# Tuning an antibody Fv against ferrous iron transport protein A

The target, ferrous iron transport protein A from a Gammaproteobacteria bacterium: MKHAHKKMTDLSRLGTGETAHITGIHAPDDIRQRLQAMGLRTGREARVIRRTRLGPMQIRIGSVDLIMRRRDAARVAIVTAQ

The starting Fv, numbered sequentially along its heavy (H:) and light (L:) chains: VH: EVQLQESGAELMKPGASVKISCKATGYTFTKYFMEWIKQRPGHSLEWIGEIYPEDGDAYYNEKVKGKVTFTADASSNTAYMQLSSLTSEDSAVYYCARTGRGDDYWGQGTTLTVSS VL: DIELTQSPATLSVTPGDSVSLSCRASQSVGLLLHWYQQKSHESPRLLIKYISNLESGIPSRFSGSGSGTDFTLSINSVETEDFGVYFCQQRLSEPHTFGGGTKLDIK

Co-folded model of the target and the binder:
Amino acid sequence: MKHAHKKMTDLSRLGTGETAHITGIHAPDDIRQRLQAMGLRTGREARVIRRTRLGPMQIRIGSVDLIMRRRDAARVAIVTAQ
Amino acid sequence: EVQLQESGAELMKPGASVKISCKATGYTFTKYFMEWIKQRPGHSLEWIGEIYPEDGDAYYNEKVKGKVTFTADASSNTAYMQLSSLTSEDSAVYYCARTGRGDDYWGQGTTLTVSS
Amino acid sequence: DIELTQSPATLSVTPGDSVSLSCRASQSVGLLLHWYQQKSHESPRLLIKYISNLESGIPSRFSGSGSGTDFTLSINSVETEDFGVYFCQQRLSEPHTFGGGTKLDIK
């Protein structure tokens, strides 16, 4: 495996059924701490379960599903397998 | 390989409607947002909004509310933007783009001229 | 809407000069700040995403830096192919917004 270049993106750009690893949260301290308390931590795998029309995203981390606004998902940096 | 091919230039009268197309090739059309961007001559880029083709989930810039409608046809891998009640302020180049995930891809732009 | 203010509006340089282009956001955009180049009669071309990640095929003389609300695109030793307009973009909050652009002209 030579020079696999992971491209950084954010959680708001994943489609339904896709997975990614969280690499960070880029928000002011109060927002970052709230997102981290919900389970959004570096190294965790996130999976998009559902995207709703004009609405929030349903994200699975471990055995827990979260409902997130797109703006909050945009603050979650990720890398994808593919 | 990935290509976004837009429909040709349009010359329209005020009050009319126009539908601009963006045909996608080289990737799974339904699994990526398609964005639309406006650029009037001598002005910056203006994000109009986006559509997720699989389910038609669309988000519009408030500035274009009631002016613009996005659709997507999975059978032809084509996204559409319809503009209604055209005015001279709608004269611009309109781009479709697939951005924000993986490499960036942009259409060549569609020039719309609304002549009073 | 998050407003992006770019300065200067125009920058006139000789090939070989090094330059810095400024983008200031009306509120923090985290890492969701991107840079585009647009040449006359062409579609925009992504140069840098997430402040500092150079896009595939973009020469290493381009770099990005900054945080929070203040961001910089740097071009080390400008080449003739670099003349055009440069836009910053935020993608944190819808509507995604672009700055007004900086035109890089030959002196």

All structures and effects here are computational, with a prediction rather than an assay deciding each outcome.

## Around the target's Arg13 and His26

The first step is H:F33S, and against the target it makes for a worse predicted binder. In the parent, here the starting design, H:Phe33 in CDR-H1 lies against the target's Arg13, in a helix, and Arg51, in a strand. (Target residues carry no prefix.) An aromatic ring suits arginine, offering a broad face to both the flat guanidinium group and the carbon stem. Serine is probably too small to fill that role, although the variant cannot be docked reliably enough to show its contacts.

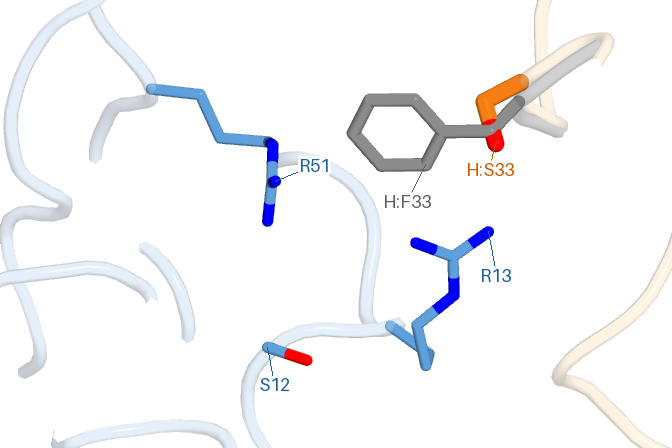
H:F33S laid onto the parent's pose near Ser12, Arg13 and Arg51, with the old side chain gray, the new one orange and target residues blue. These views use one predicted model apiece and draw its polar contacts as dashes; the text follows the consensus of the predictions, so the two can differ.

Next come H:F33E and H:R101K together, and here the pair lowers predicted binding. In the parent, H:Arg101 in CDR-H3 rests against Arg13 and forms a salt bridge with Glu18. Lysine keeps the charge but is shorter and has no flat head, while the other swap again removes the ring at H:33. The variant's placement is uncertain, and the loss cannot be divided between the swaps.

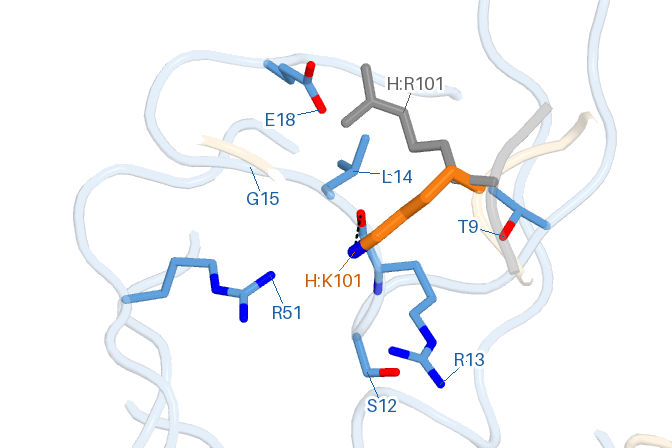
H:R101K, with target residues including Thr9, Arg13, Glu18 and Arg51.

In the presence of L:G30R, binding in the model appears diminished. L:Gly30 in CDR-L1 only grazes His26, on a target loop, and with arginine there the complex has no dependable arrangement. A long, charged side chain may not fit at this edge, or the binder's loop may need the backbone freedom of glycine.

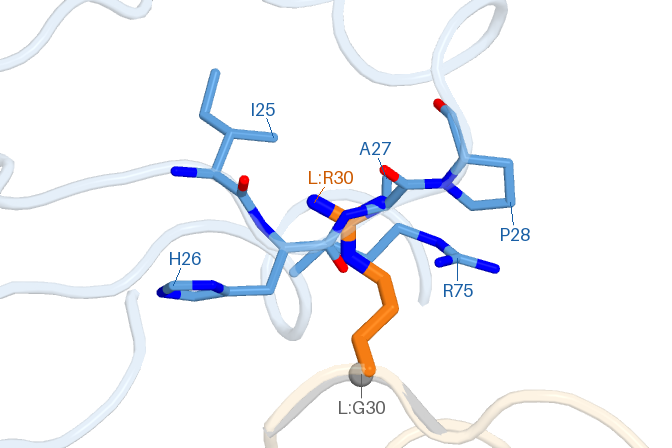
L:G30R laid onto the parent's pose, with target residues including His26, Pro28 and Arg75.

Setting H:A58L with H:R101G against the parent, the predicted advantage goes to the parent. H:Ala58 in CDR-H2 has no lasting contact with the target, whereas glycine at H:101 removes the side chain that reaches Arg13 and Glu18. That lost bridge is a plausible cause, but leucine could also disturb its own loop, and no trustworthy pose emerges to settle the matter.

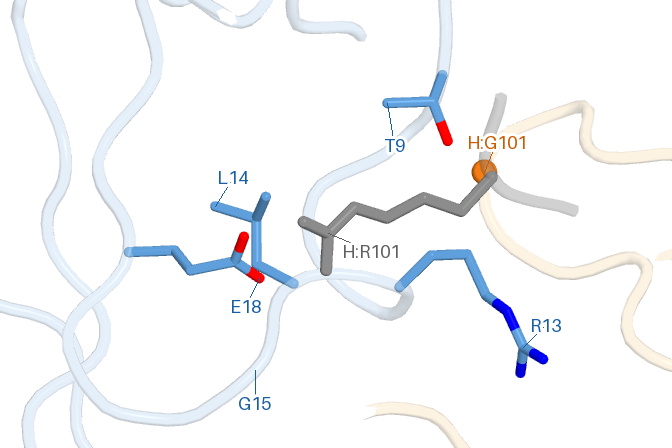
H:R101G laid onto the parent's pose near Thr9, Arg13, Leu14, Gly15 and Glu18.

Put simply, H:F33E on its own is predicted to make this binder stick less tightly. A carboxylate between Arg13 and Arg51 looks attractive on paper, yet the model finds no convincing way to seat the variant. This swap is thus harmful even without the lysine that accompanied it earlier. Since serine also does worse, I infer that the position needs the ring's packing surface, for which opposite charge is no substitute.

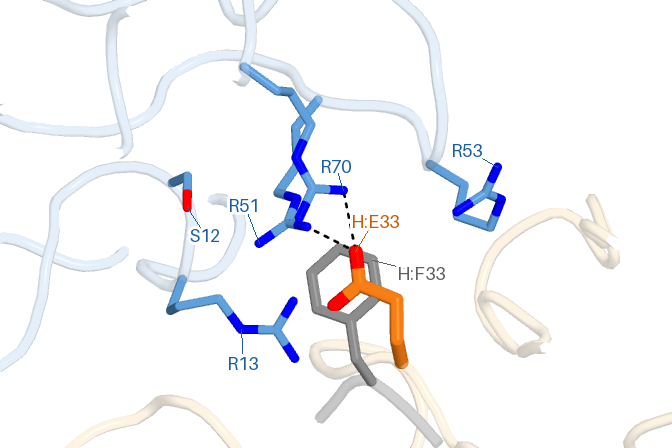
H:F33E, with Ser12, Arg13, Arg51, Arg53 and Arg70 of the target.

Against the target, H:E50W makes for a worse binder in the prediction. H:Glu50 in CDR-H2 forms a salt bridge with Arg13, as does H:Glu35. Tryptophan removes that charge and adds considerable bulk, and the variant's docking is left unresolved. Arg13 seems to want a ring at H:33 and an acid at H:50, each in its own place. None of the swaps so far is carried forward.

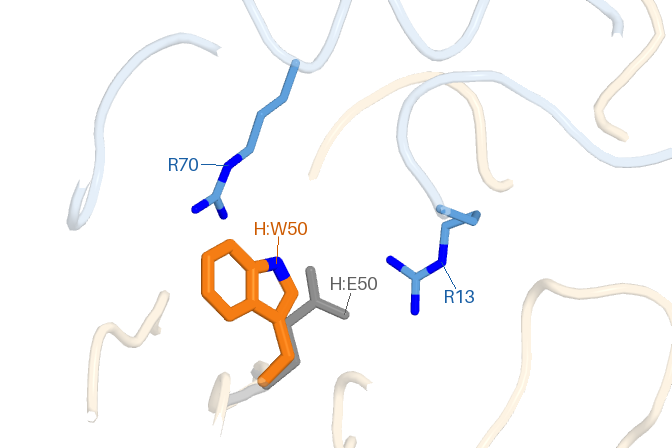
H:E50W laid onto the parent's pose beside Arg13 and Arg70.

## The heavy-chain loops and the target's Arg51 to Arg53

The next step is H:D55P, and here the swap raises predicted binding by a wide margin. H:Asp55 in CDR-H2 only brushes Arg53. Proline fits against Arg51, Thr52 and Arg53, where a target strand gives way to a loop, and the backbone at this position hydrogen-bonds to Arg53. H:Tyr59 also comes to rest on the target's Gly55, though L:Arg91 now sits near the like charge of Arg13.

The aspartate makes no salt bridge despite the nearby arginines, so little is given up. Proline offers a compact nonpolar surface and restricts the backbone, which probably holds the loop in a shape that fits. This variant becomes the parent.

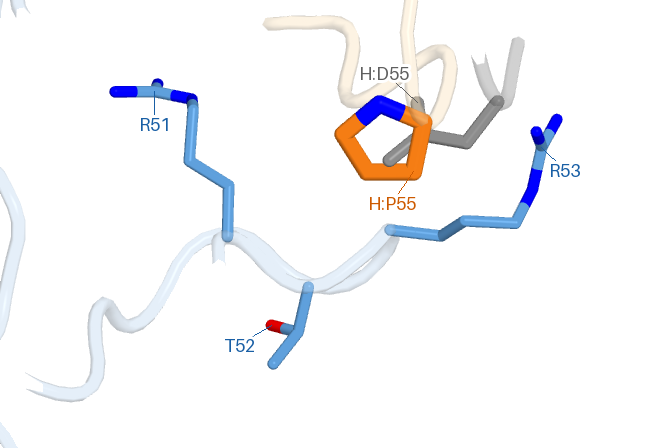
H:D55P, with Arg51, Thr52 and Arg53 of the target.

In the presence of H:F29V, computed binding appears essentially unaffected. Neither phenylalanine nor valine at this CDR-H1 position keeps any steady contact with the target. The residue usually points into the antibody's own fold, and the smaller side chain is apparently tolerated. The parent keeps H:Phe29.

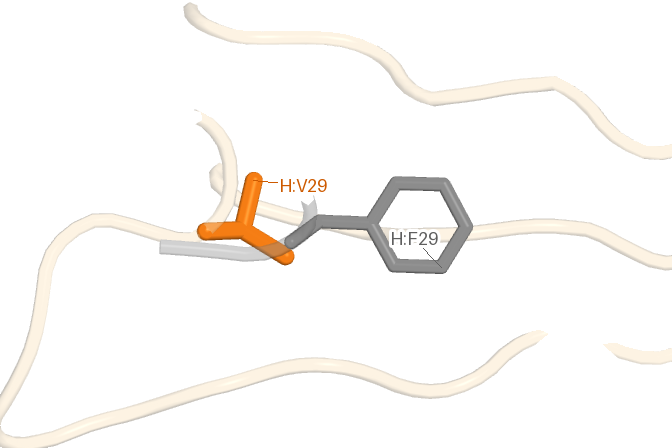
H:F29V, with no target residue close enough to be drawn.

## The light chain and CDR-H3 around the target's Met8 to Asp10

With H:E54G and L:L31F compared against the parent, the predicted advantage goes to the variant. Position H:54 in CDR-H2 stays clear of the target before and after. In CDR-L1, L:Leu31 lies only against His26, while phenylalanine spreads across Met8, Asp10, His26, Arg75 and Ala77. Elsewhere, H:Lys31 gains a salt bridge with Glu18 and L:Tyr50 packs against Asp10. The H:Tyr59 contact with Gly55 drops out, as does the close approach of L:Arg91 to Arg13.

The ring is the more visible explanation, because it covers a patch where loops, a helix and a strand meet. Still, glycine beside H:Pro55 could help that loop settle, and neither swap is tested alone. Both pass into the new parent.

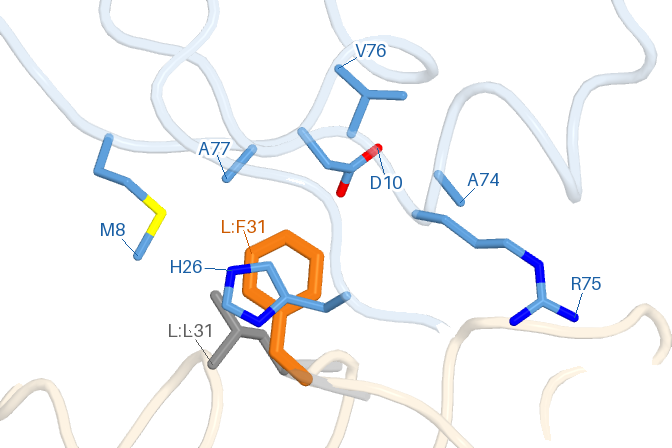
L:L31F, with target residues including Met8, Asp10, His26, Arg75 and Ala77.

Put simply, L:F31L with L:L92V is expected to loosen the binder's hold. Back as leucine, L:31 again reaches only His26. In CDR-L3, L:Leu92 lies along Arg71 and Arg75 of a target helix, and the shorter valine keeps only Arg75. L:Tyr50 loses hydrogen bonds to Thr9 and the Asp10 backbone, and H:Tyr52 loses its bond to the Thr16 backbone. H:Arg101 gains one to the Arg13 backbone, while L:Arg91 moves near Arg13 again. The result fits a need for broad nonpolar coverage, without showing which swap costs more. The parent stands.

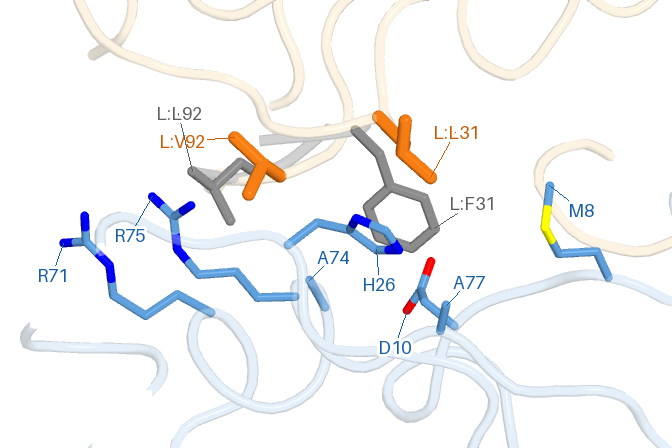
L:F31L and L:L92V, with target residues including Met8, His26, Arg71 and Arg75.

Against the target, H:G100M with L:Y50F makes for a much worse predicted binder. In CDR-H3, position H:100 keeps its backbone hydrogen bond to Thr9 with either residue. L:Tyr50 in CDR-L2 lies over Met8, Thr9 and Asp10, hydrogen-bonding to Thr9 and to both the side chain and backbone of Asp10. Phenylalanine retains only the packing on Met8 and Thr9. L:Phe31 also slips off Asp10 and Arg75, and the bridge from H:Lys31 to Glu18 opens.

I suspect the tyrosine hydroxyl anchors this polar loop, though strain from methionine in place of glycine cannot be excluded. Neither swap is kept.

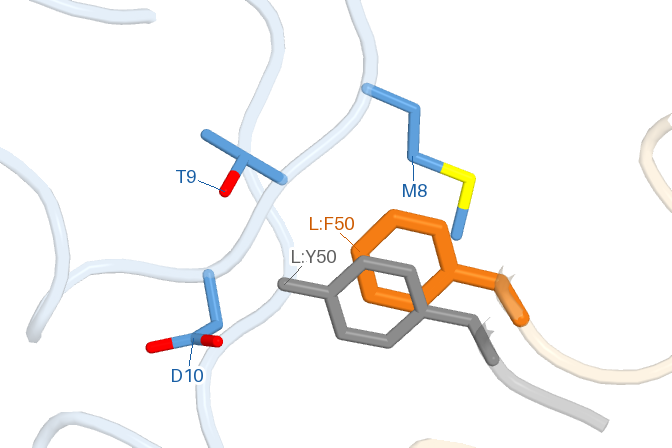
L:Y50F, with Met8, Thr9 and Asp10 of the target.

The next step pairs H:R101I with H:D103S, and here the swaps lower predicted binding. Isoleucine packs against Thr9 and Arg13 but cannot replace the arginine's salt bridge to Glu18. H:Asp103, also in CDR-H3, bridges to Lys7 in the starting design but only skims it in this parent, and serine has no lasting contact. H:Glu35 regains its bridge to Arg13, while L:Arg91 approaches the same residue. Nonpolar contact seems a poor trade for the Glu18 charge pair, although the missing aspartate may matter too. The parent is unchanged.

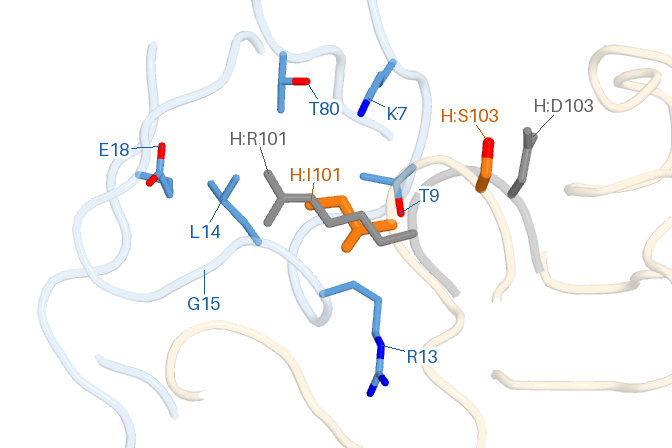
H:R101I and H:D103S, with target residues including Lys7, Thr9, Arg13 and Glu18.

In the presence of L:G30N, predicted binding appears diminished. Where glycine hardly meets His26, asparagine packs against it and hydrogen-bonds to its backbone. H:Glu35 bridges to Arg13 as well, but L:Phe31 leaves Asp10 and L:Arg91 nears Arg13. These contacts do not clearly explain the loss. With arginine also unfavorable, CDR-L1 may simply prefer glycine here, and the parent keeps it.

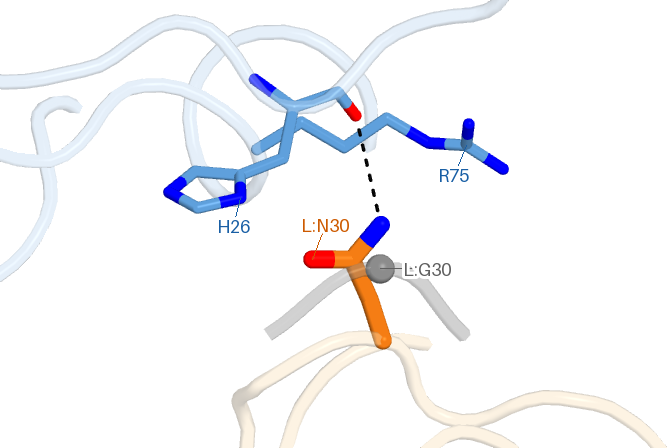
L:G30N, with His26 and Arg75 of the target.

## Around the target's Thr16 and Glu18

Weighing H:Y52E against the parent, the predicted advantage lies with the variant. H:Tyr52 in CDR-H2 hydrogen-bonds to the backbone of Thr16, in a target loop, and leans on Arg51. Glutamate keeps the backbone bond, adds one to the Thr16 side chain and forms a salt bridge with Arg51. The gain comes even though L:Phe31 leaves Asp10 and L:Arg91 nears Arg13.

The same ring-to-acid exchange is unfavorable at H:33. The likely difference is that a carboxylate at H:52 has both hydrogen-bond donors and a positive charge within reach. This variant becomes the parent.

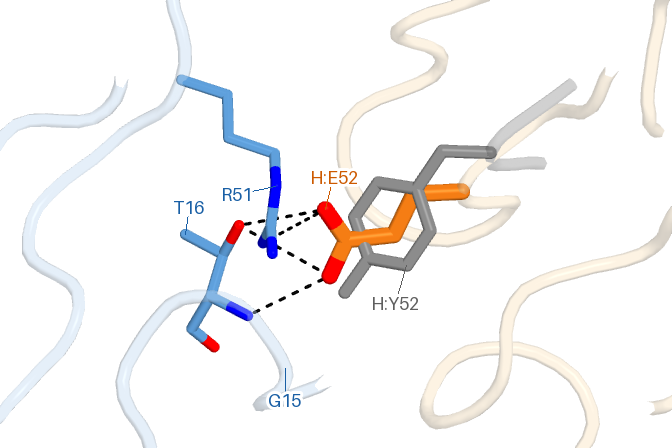
H:Y52E, with Gly15, Thr16 and Arg51 of the target.

Put simply, H:R101N with L:L92N is predicted to make the binder stick far less tightly. H:Asn101 loses the salt bridge and makes only glancing contact with Glu18 and nearby residues such as Thr9, Arg13 and Thr80. L:Asn92 merely brushes Arg71 and Arg75, whereas leucine packs firmly against Arg75. H:Glu52 also loses its hydrogen bonds to Thr16. New contacts from H:Tyr32 to Gly15 and Glu18, and from H:Phe33 to Arg70, do not compensate. Short amides probably lack the reach needed at these sites, but their separate costs are unknown. The parent stays.

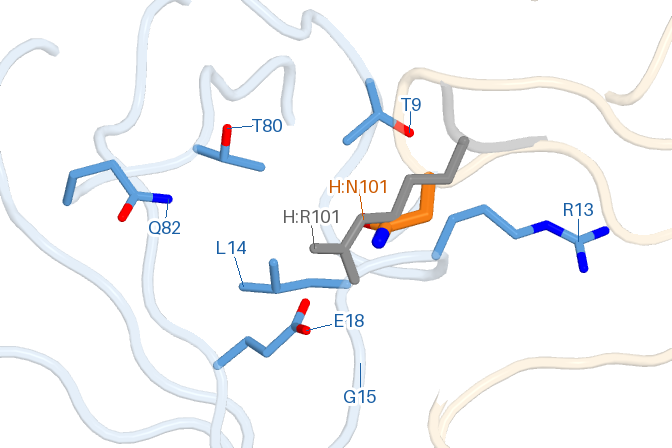
H:R101N, with target residues including Thr9, Arg13, Glu18 and Thr80.

## What the target wants

The best design carries H:Y52E, H:E54G, H:D55P and L:L31F, and it is predicted to bind far better than the start, with a confidently modelled interface.

Its sequence: VH: EVQLQESGAELMKPGASVKISCKATGYTFTKYFMEWIKQRPGHSLEWIGEIEPGPGDAYYNEKVKGKVTFTADASSNTAYMQLSSLTSEDSAVYYCARTGRGDDYWGQGTTLTVSS VL: DIELTQSPATLSVTPGDSVSLSCRASQSVGFLLHWYQQKSHESPRLLIKYISNLESGIPSRFSGSGSGTDFTLSINSVETEDFGVYFCQQRLSEPHTFGGGTKLDIK

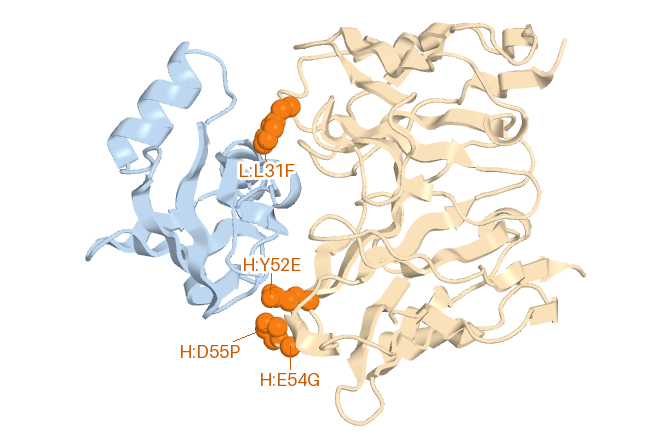
The whole final complex, with the target pale blue, the binder pale orange and side chains that differ from the start as orange spheres.

The predictions favor a binder that meets this arginine-rich face with both packing and well-placed acids. They favor a ring at H:33 against Arg13 and Arg51, glutamate at H:50 for Arg13 and Arg70, and glutamate at H:52 for Thr16 and Arg51. L:Glu94 also pairs with Arg70. Proline at H:55 brings a large predicted gain, perhaps through loop shape, since its direct contacts are not prominent in the final model.

Glu18 is met by positive side chains, H:Lys31 and H:Arg101. Every variant lacking that arginine fares worse, though each carries another swap. With the same caveat about paired swaps, the predictions favor tyrosine at L:50 for Thr9 and Asp10, phenylalanine at L:31 for the patch around Met8 and His26, and leucine at L:92 along Arg75.

They argue against serine or glutamate at H:33, tryptophan at H:50, and arginine or asparagine in place of L:Gly30. Neither an opposite charge nearby nor an extra hydrogen bond guarantees a predicted gain.